The target is an XRE family transcriptional regulator from Rhodanobacteraceae.

Target sequence: MPVQNARHQNLKKVLAQLKREGIVGFADQAEHLGNVTPGKLSAMAHGAPIDVLFSEHVEWVLHRRRGWMDELHEDDPLEA

Starting minibinder: SPEIYQAFYGLLGDEEQAYLASEVVAAAPDVEVFNLLENALKELKKKGNEKVIESFLVYILDDIDEIEDEEGKISKEQALEIIRKHFEKAKARA

Backbone model:
Amino acid sequence: MPVQNARHQNLKKVLAQLKREGIVGFADQAEHLGNVTPGKLSAMAHGAPIDVLFSEHVEWVLHRRRGWMDELHEDDPLEA
Amino acid sequence: SPEIYQAFYGLLGDEEQAYLASEVVAAAPDVEVFNLLENALKELKKKGNEKVIESFLVYILDDIDEIEDEEGKISKEQALEIIRKHFEKAKARA
């Protein structure tokens, strides 16, 4: 599904950025993001469906515009 | 694989745990990897501590993610060593 592909790519970018900031394992990443267990975060990072509530939570935590998680940001990720 | 997921779901009764377990095997598809993981999960489930099972699987996947290739694969020997390492730690917590 196209929206799931965008969500998974964006989650990968988010987790990679957290890792660059020293927040490496899923437990520490889940604590940083909030409102997600380490198991659920790991499952989503490995392809499990990413629902809209978690997507909106990520957008809120990272101060991204609504809908950011549903859009591809490959070469020029436009942030509103 | 649907078959591997269903085996772990039958053992664990939990969709998330079964999904995570199937992802561990997917990184190194091999009957020995499956059997070791299944036996470890059987032992941990006897203790009834769901948080220990979750952390066991999450820490395995953390380690796999650090060393996997571009296709998300590791060697059979790497998988067995990672599973054994985290099983010993999980037993100490259970």

All structures and effects on binding described here are computed, and none has been measured.

## Candidate 1

Q: On binder helix 4, V58 rests against target F26 and P38, and D65 hydrogen-bonds to target H46. What does V58W+D65V do?

A: It is expected to hurt badly, and no reliable binding arrangement emerges. Tryptophan may be too bulky, and valine's side chain cannot hydrogen-bond, so either could be responsible. The parent sequence, meaning the best so far, stays unchanged whenever a candidate fails to improve on it.

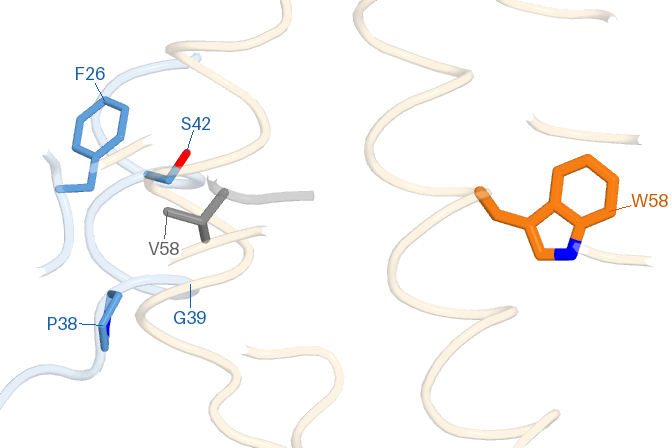
V58W overlaid on the parent pose, with the old side chain gray, the new one orange, and target F26, P38, G39 and S42 blue. Here and below, any dashes link polar atoms that lie close in one sampled model; the discussion ignores those that don't recur across predictions.

## Candidate 2

Q: Binder L20, on helix 2, touches target G39, S42 and A43, while E66, on helix 4, forms a salt bridge with target K19. How does L20K+E66R fare?

A: The pair is expected to hurt greatly, leaving the binder's placement uncertain. Lysine may bury a charge where leucine fitted, and arginine could repel target K19.

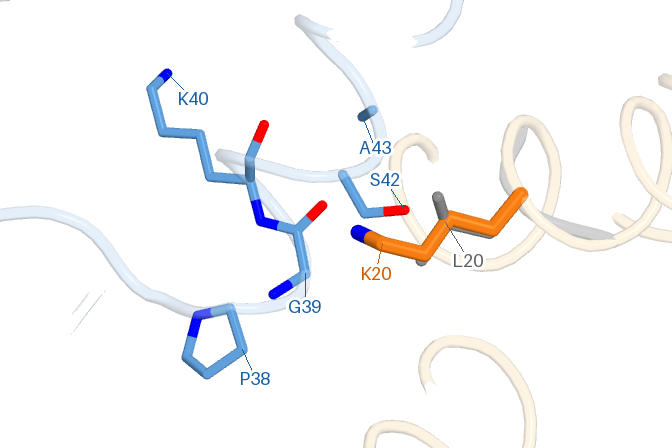
L20K overlaid on the parent pose, near target G39, S42 and A43.

## Candidate 3

Q: G10, on binder helix 1, has no lasting contact with the target. What follows from G10K?

A: This change is expected to hurt severely, and no convincing complex forms. Contacts do not explain why; perhaps the binder's own fold has little room for a side chain here.

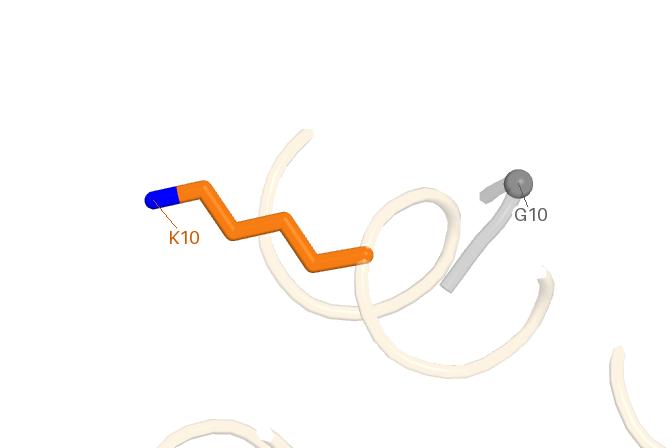
G10K overlaid on the parent pose, with no target residue close enough to draw.

## Candidate 4

Q: Binder Q17, on helix 2, also lacks a regular target partner. What about Q17F?

A: Phenylalanine is expected to hurt a great deal in this background. The binder finds no dependable position, for reasons the contacts do not reveal.

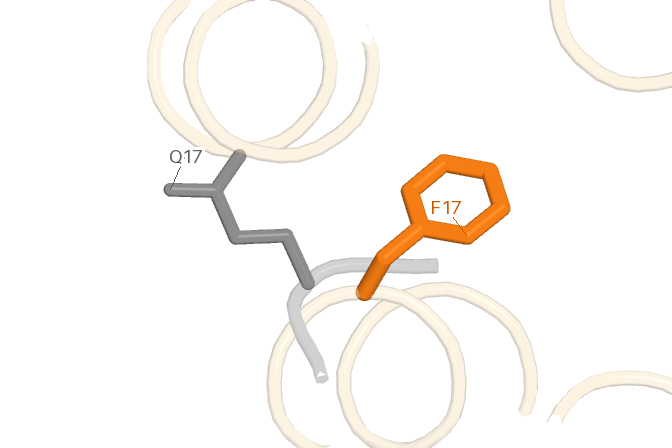
Q17F, with no target residue in range.

## Candidate 5

Q: Binder P2, on helix 1, makes no consistent target contact. Y19, on helix 2, lies against target A43, H46 and A48 and hydrogen-bonds to the backbone of the latter two. What does P2E+Y19F bring?

A: It is expected to help greatly, and both changes enter the parent sequence. F19 keeps the packing without the hydrogen bonds, E2 remains unengaged, and binder D69 replaces E66 in the salt bridge to target K19. The patch may prefer a ring with no hydroxyl to bury, though neither change is tested alone.

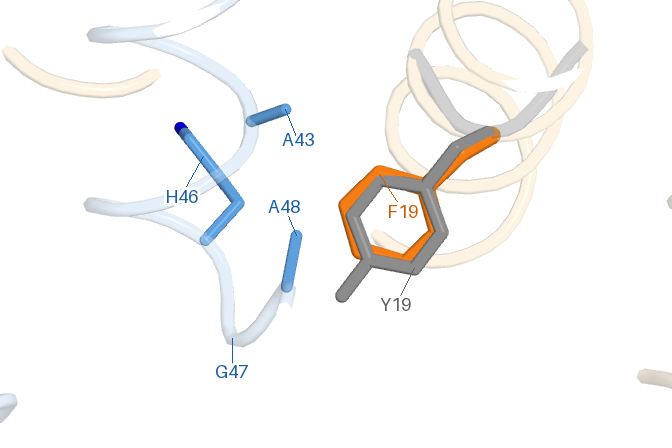
Y19F beside target A43, H46, G47 and A48.

## Candidate 6

Q: On binder helix 4, V58 meets target F26 and P38, and D69 pairs with target K19. What happens with V58E+D69E?

A: Together they are expected to hurt sharply, with no trustworthy docking. D69E preserves its charge, so the likelier cause is the new carboxylate against a nonpolar patch.

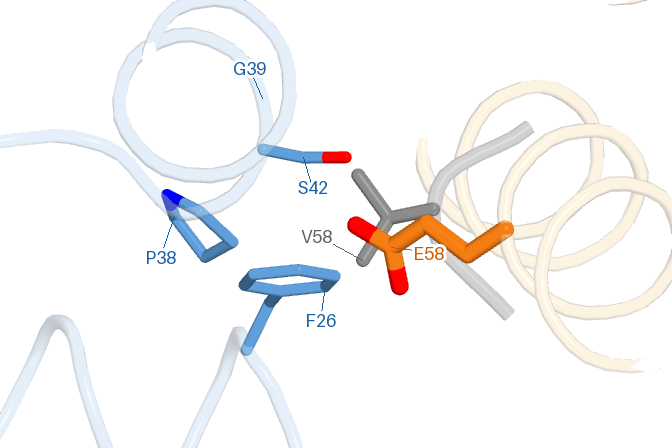
V58E beside target F26, P38, G39 and S42.

## Candidate 7

Q: V58A trims the same binder side chain facing target F26 and P38. What is the effect?

A: Alanine is expected to hurt heavily, and the complex is poorly defined. A lone methyl group probably cannot fill the space that branched valine occupies.

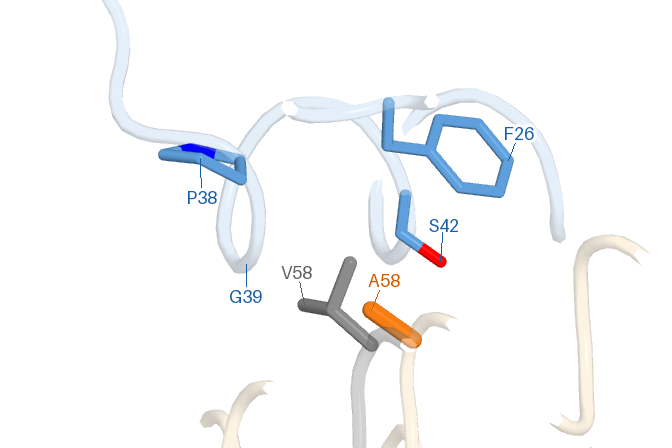
V58A facing target F26, P38, G39 and S42.

## Candidate 8

Q: On binder helix 2, E16 touches target G39 and K40, hydrogen-bonding to the K40 backbone, and F19 covers target A43, H46 and A48. Neither S22 on that helix nor loop residue K73 holds a target contact. How does E16V+F19L+S22F+K73E do?

A: The set is expected to hurt markedly. V16 retains only target G39, L19 loses target H46, and F22 and E73 gain no partners. The thinner contact along helix 2 is a plausible cause, but no single change can be blamed.

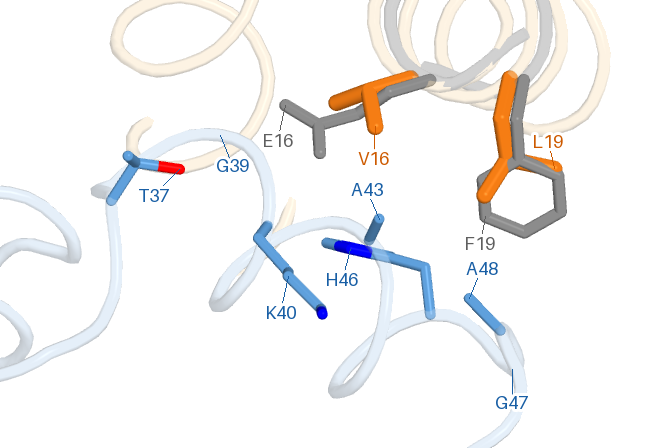
E16V+F19L near target G39, K40, A43, H46 and A48.

## Candidate 9

Q: Binder E23, on helix 2, leans on target H46. What comes of reversing its charge with E23K?

A: The reversal is expected to help, and K23 joins the parent sequence. It still touches H46, while binder F19 now also reaches target G47. Lysine may preserve the packing while easing repulsion among the binder's many acidic residues.

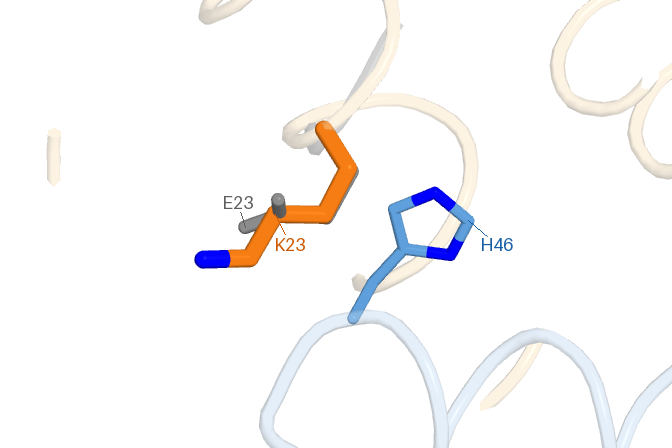
E23K beside target H46.

## Candidate 10

Q: In the current parent sequence, binder E16 sits against target G39. What would E16P do?

A: Proline is expected to hurt badly, with no clear bound arrangement. Its rigid ring may distort this part of helix 2, and it lacks glutamate's reach and polarity.

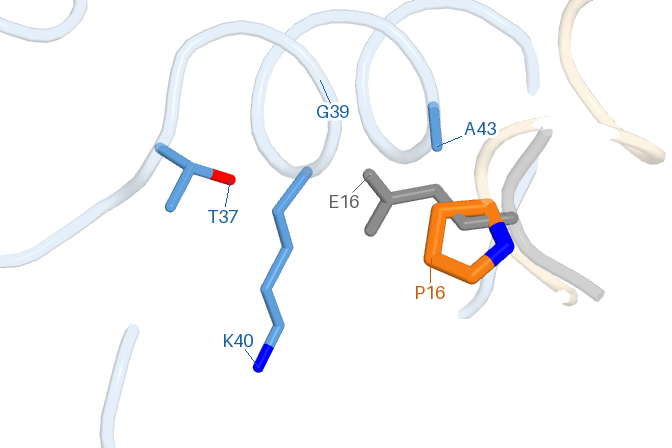
E16P near target T37, G39, K40 and A43.

## Candidate 11

Q: Binder E16 contacts target G39, and L61, on helix 4, contacts target H46. How about E16A+L61H?

A: These changes are expected to hurt considerably. H61 keeps the H46 contact and adds a hydrogen bond, but A16 only grazes target G39, K40 and A43, and binder D69 loses target K19. The new bond apparently cannot offset lost contact or the cost of burying a polar ring.

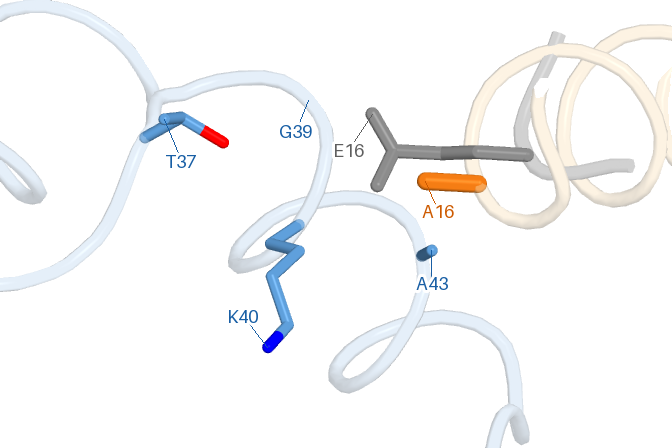
E16A near target T37, G39, K40 and A43.

## Candidate 12

Q: Y59, on binder helix 4, has no persistent target partner. Where does Y59D lead?

A: It is expected to make little difference and is not kept. D59 finds no partner either, which probably explains why such different side chains are tolerated.

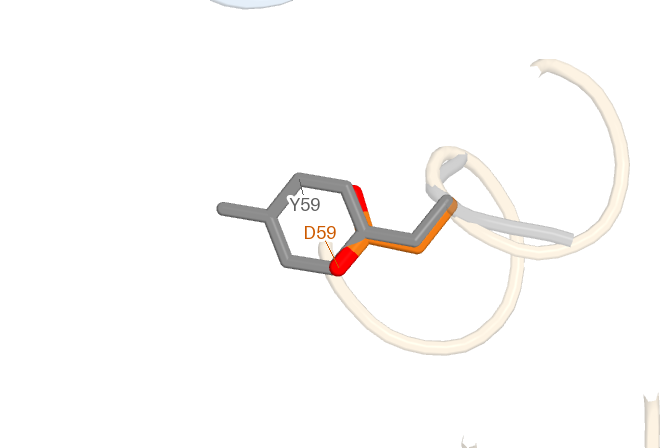
Y59D, with no target residue near enough to show.

## Candidate 13

Q: Binder V58 still rests on target F26 and P38. What does V58E do alone?

A: By itself it is expected to hurt severely, leaving no credible complex. This supports the inference that the patch disfavors a buried charge.

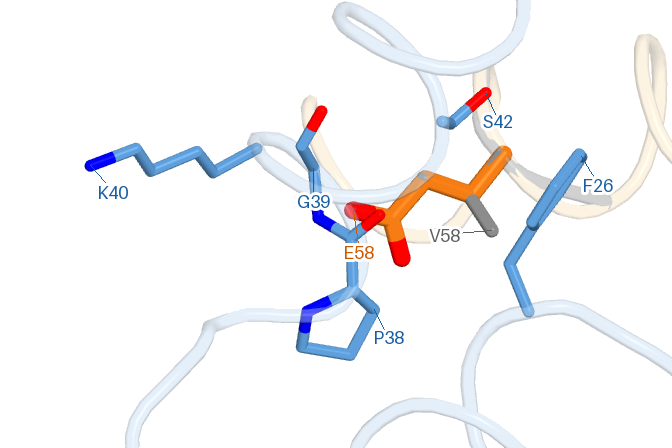
V58E overlaid on the parent pose, near target F26, P38 and S42.

## Candidate 14

Q: Binder F19 spans target A43, H46, G47 and A48, and K23 touches H46. What if F19L+K23F moves the aromatic ring one turn along helix 2?

A: The move is expected to hurt. F23 takes up target A43, H46 and A48, while L19 merely brushes the alanines. Elsewhere, binder L61 gains a backbone hydrogen bond to target H46, I64 gains contact with it, and D65 leaves it for target K19. Binder L20 and E54 lose packing against target S42 and G39, respectively. The relocated ring seems to shift the interface into a poorer fit.

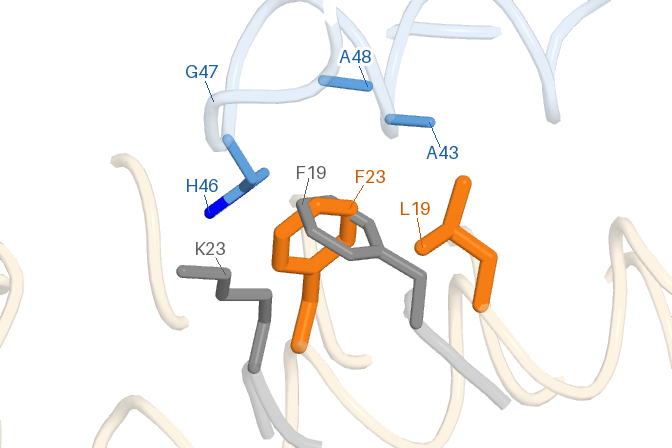
F19L+K23F beside target A43, H46, G47 and A48.

## Candidate 15

Q: Binder L20 lies over target G39, S42 and A43. How does L20Y turn out?

A: Tyrosine is expected to hurt greatly, and the docking becomes unreliable. These small target residues probably let the helices approach too closely to admit a large ring.

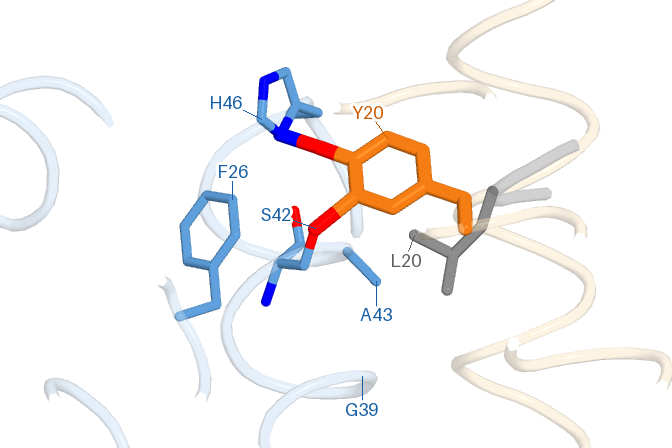
L20Y among target F26, G39, S42, A43 and H46.

## Candidate 16

Q: Binder L61 presses on target H46, and D65 hydrogen-bonds to it. What results from L61A+D65N?

A: The combination is expected to hurt substantially, with no settled binding mode. Alanine offers less nonpolar surface and asparagine lacks aspartate's charge, so either could loosen the hold on H46.

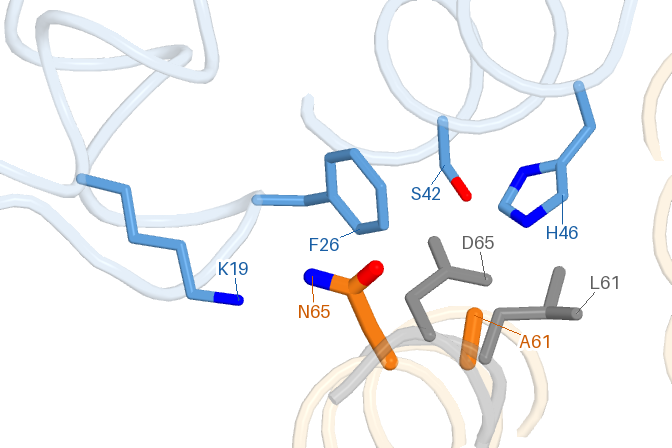
L61A+D65N near target K19, F26, S42 and H46.

## Candidate 17

Q: Binder K23 touches target H46, while E54, on helix 4, contacts target G39 and hydrogen-bonds to its backbone. What about K23S+E54H?

A: This pair is expected to hurt badly, and the binder cannot be placed with confidence. Serine may be too short to reach H46, and histidine may not reproduce glutamate's hydrogen bond.

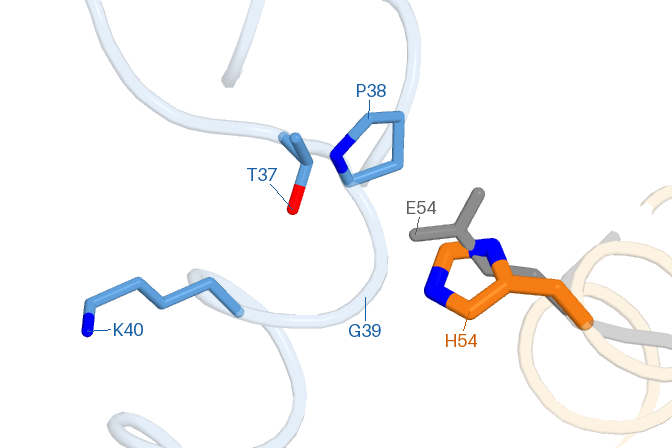
E54H beside target T37, P38, G39 and K40.

## Candidate 18

Q: Binder L20 meets target G39, S42 and A43. D62, on helix 4, touches target G25 and hydrogen-bonds to the target's F26 backbone. How does L20F+D62E fare?

A: It is expected to hurt sharply, yielding no well-defined complex. Crowding at position 20 would agree with L20Y, although the longer acid at 62 could also contribute.

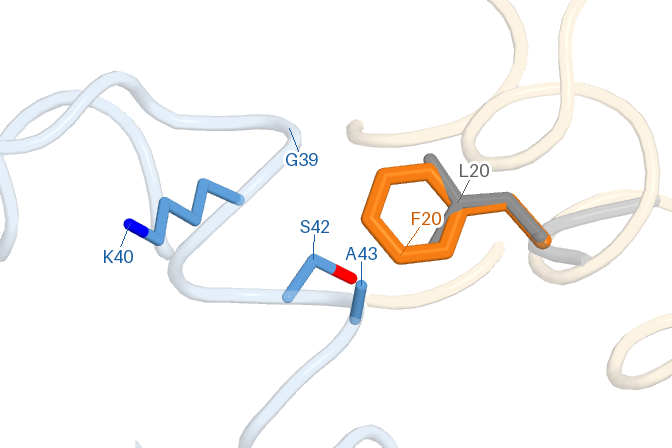
L20F overlaid on the parent pose, near target G39, K40, S42 and A43.

## Candidate 19

Q: Binder D62 engages target G25 and F26, whereas Q17, Y59 and helix 3 residue E38 have no stable target contacts. What does Q17F+E38K+Y59D+D62F do?

A: The set is expected to help, and all its changes are kept. F62 trades the backbone hydrogen bond for packing against target V24, G25 and F26, while F17, K38 and D59 remain unengaged. Binder E54 gains target P38 and V58 gains target S42, but D69 loses its salt bridge. Broader nonpolar contact at 62 is a plausible explanation, though it is not isolated. Q17F, unfavorable alone in the starting design, is accommodated here, suggesting that context matters.

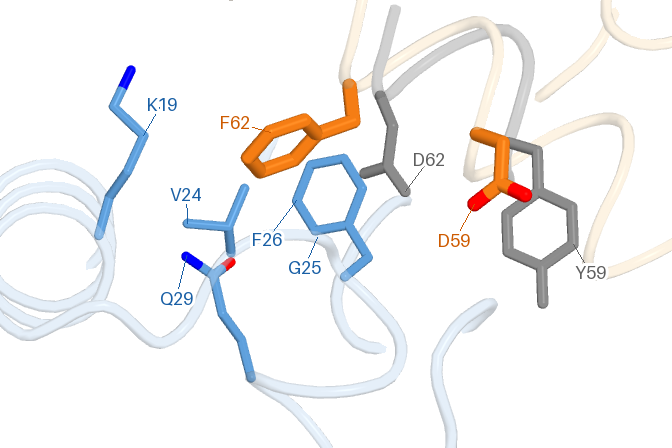
D62F+Y59D with target K19, V24, G25, F26 and Q29.

## The resulting design

The best design is candidate 19, carrying P2E+Q17F+Y19F+E23K+E38K+Y59D+D62F. Relative to the start, these changes together are expected to help greatly, and the interface is predicted with confidence.

Final sequence: SEEIYQAFYGLLGDEEFAFLASKVVAAAPDVEVFNLLKNALKELKKKGNEKVIESFLVDILFDIDEIEDEEGKISKEQALEIIRKHFEKAKARA

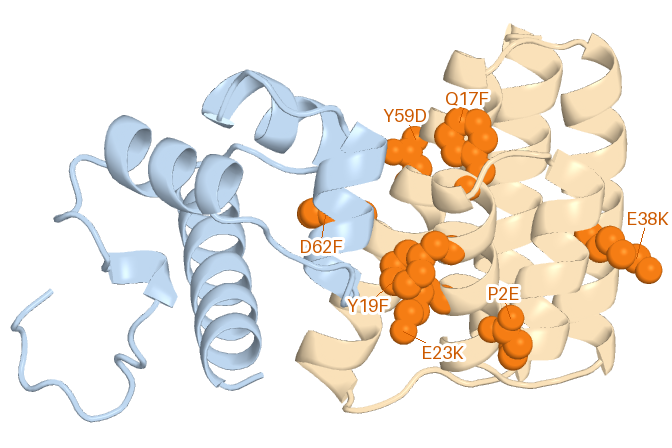
The final complex, with the target pale blue, the binder pale orange, and side chains that differ from the start as orange spheres.

## What the target wants

The predictions favor an interface carried by binder helices 2 and 4. On helix 2, they favor phenylalanine at 19 over target A43, H46, G47 and A48, and leucine at 20 against target G39, S42 and A43. Lysine is preferred to glutamate at 23, beside target H46, while glutamate at 16 reaches the target's K40 backbone.

On helix 4, they favor valine at 58 against target F26 and P38, and leucine at 61 against target H46. The best design adds phenylalanine at 62 across target V24, G25 and F26. Acidic binder residues flank this nonpolar center: E54 bonds to the target's G39 backbone, D65 to its H46, and E66 once again to its K19. Support for positions 54, 61, 62, 65 and 66 comes only from contacts and combined changes.

The predictions argue against shrinking or charging binder position 58, and probably against enlarging it. They also disfavor rings or lysine at 20, leucine at 19, short nonpolar residues at 16, and lysine at 10, though several of these appear only in combination. Overall, close nonpolar fit appears to count for more than additional hydrogen bonds.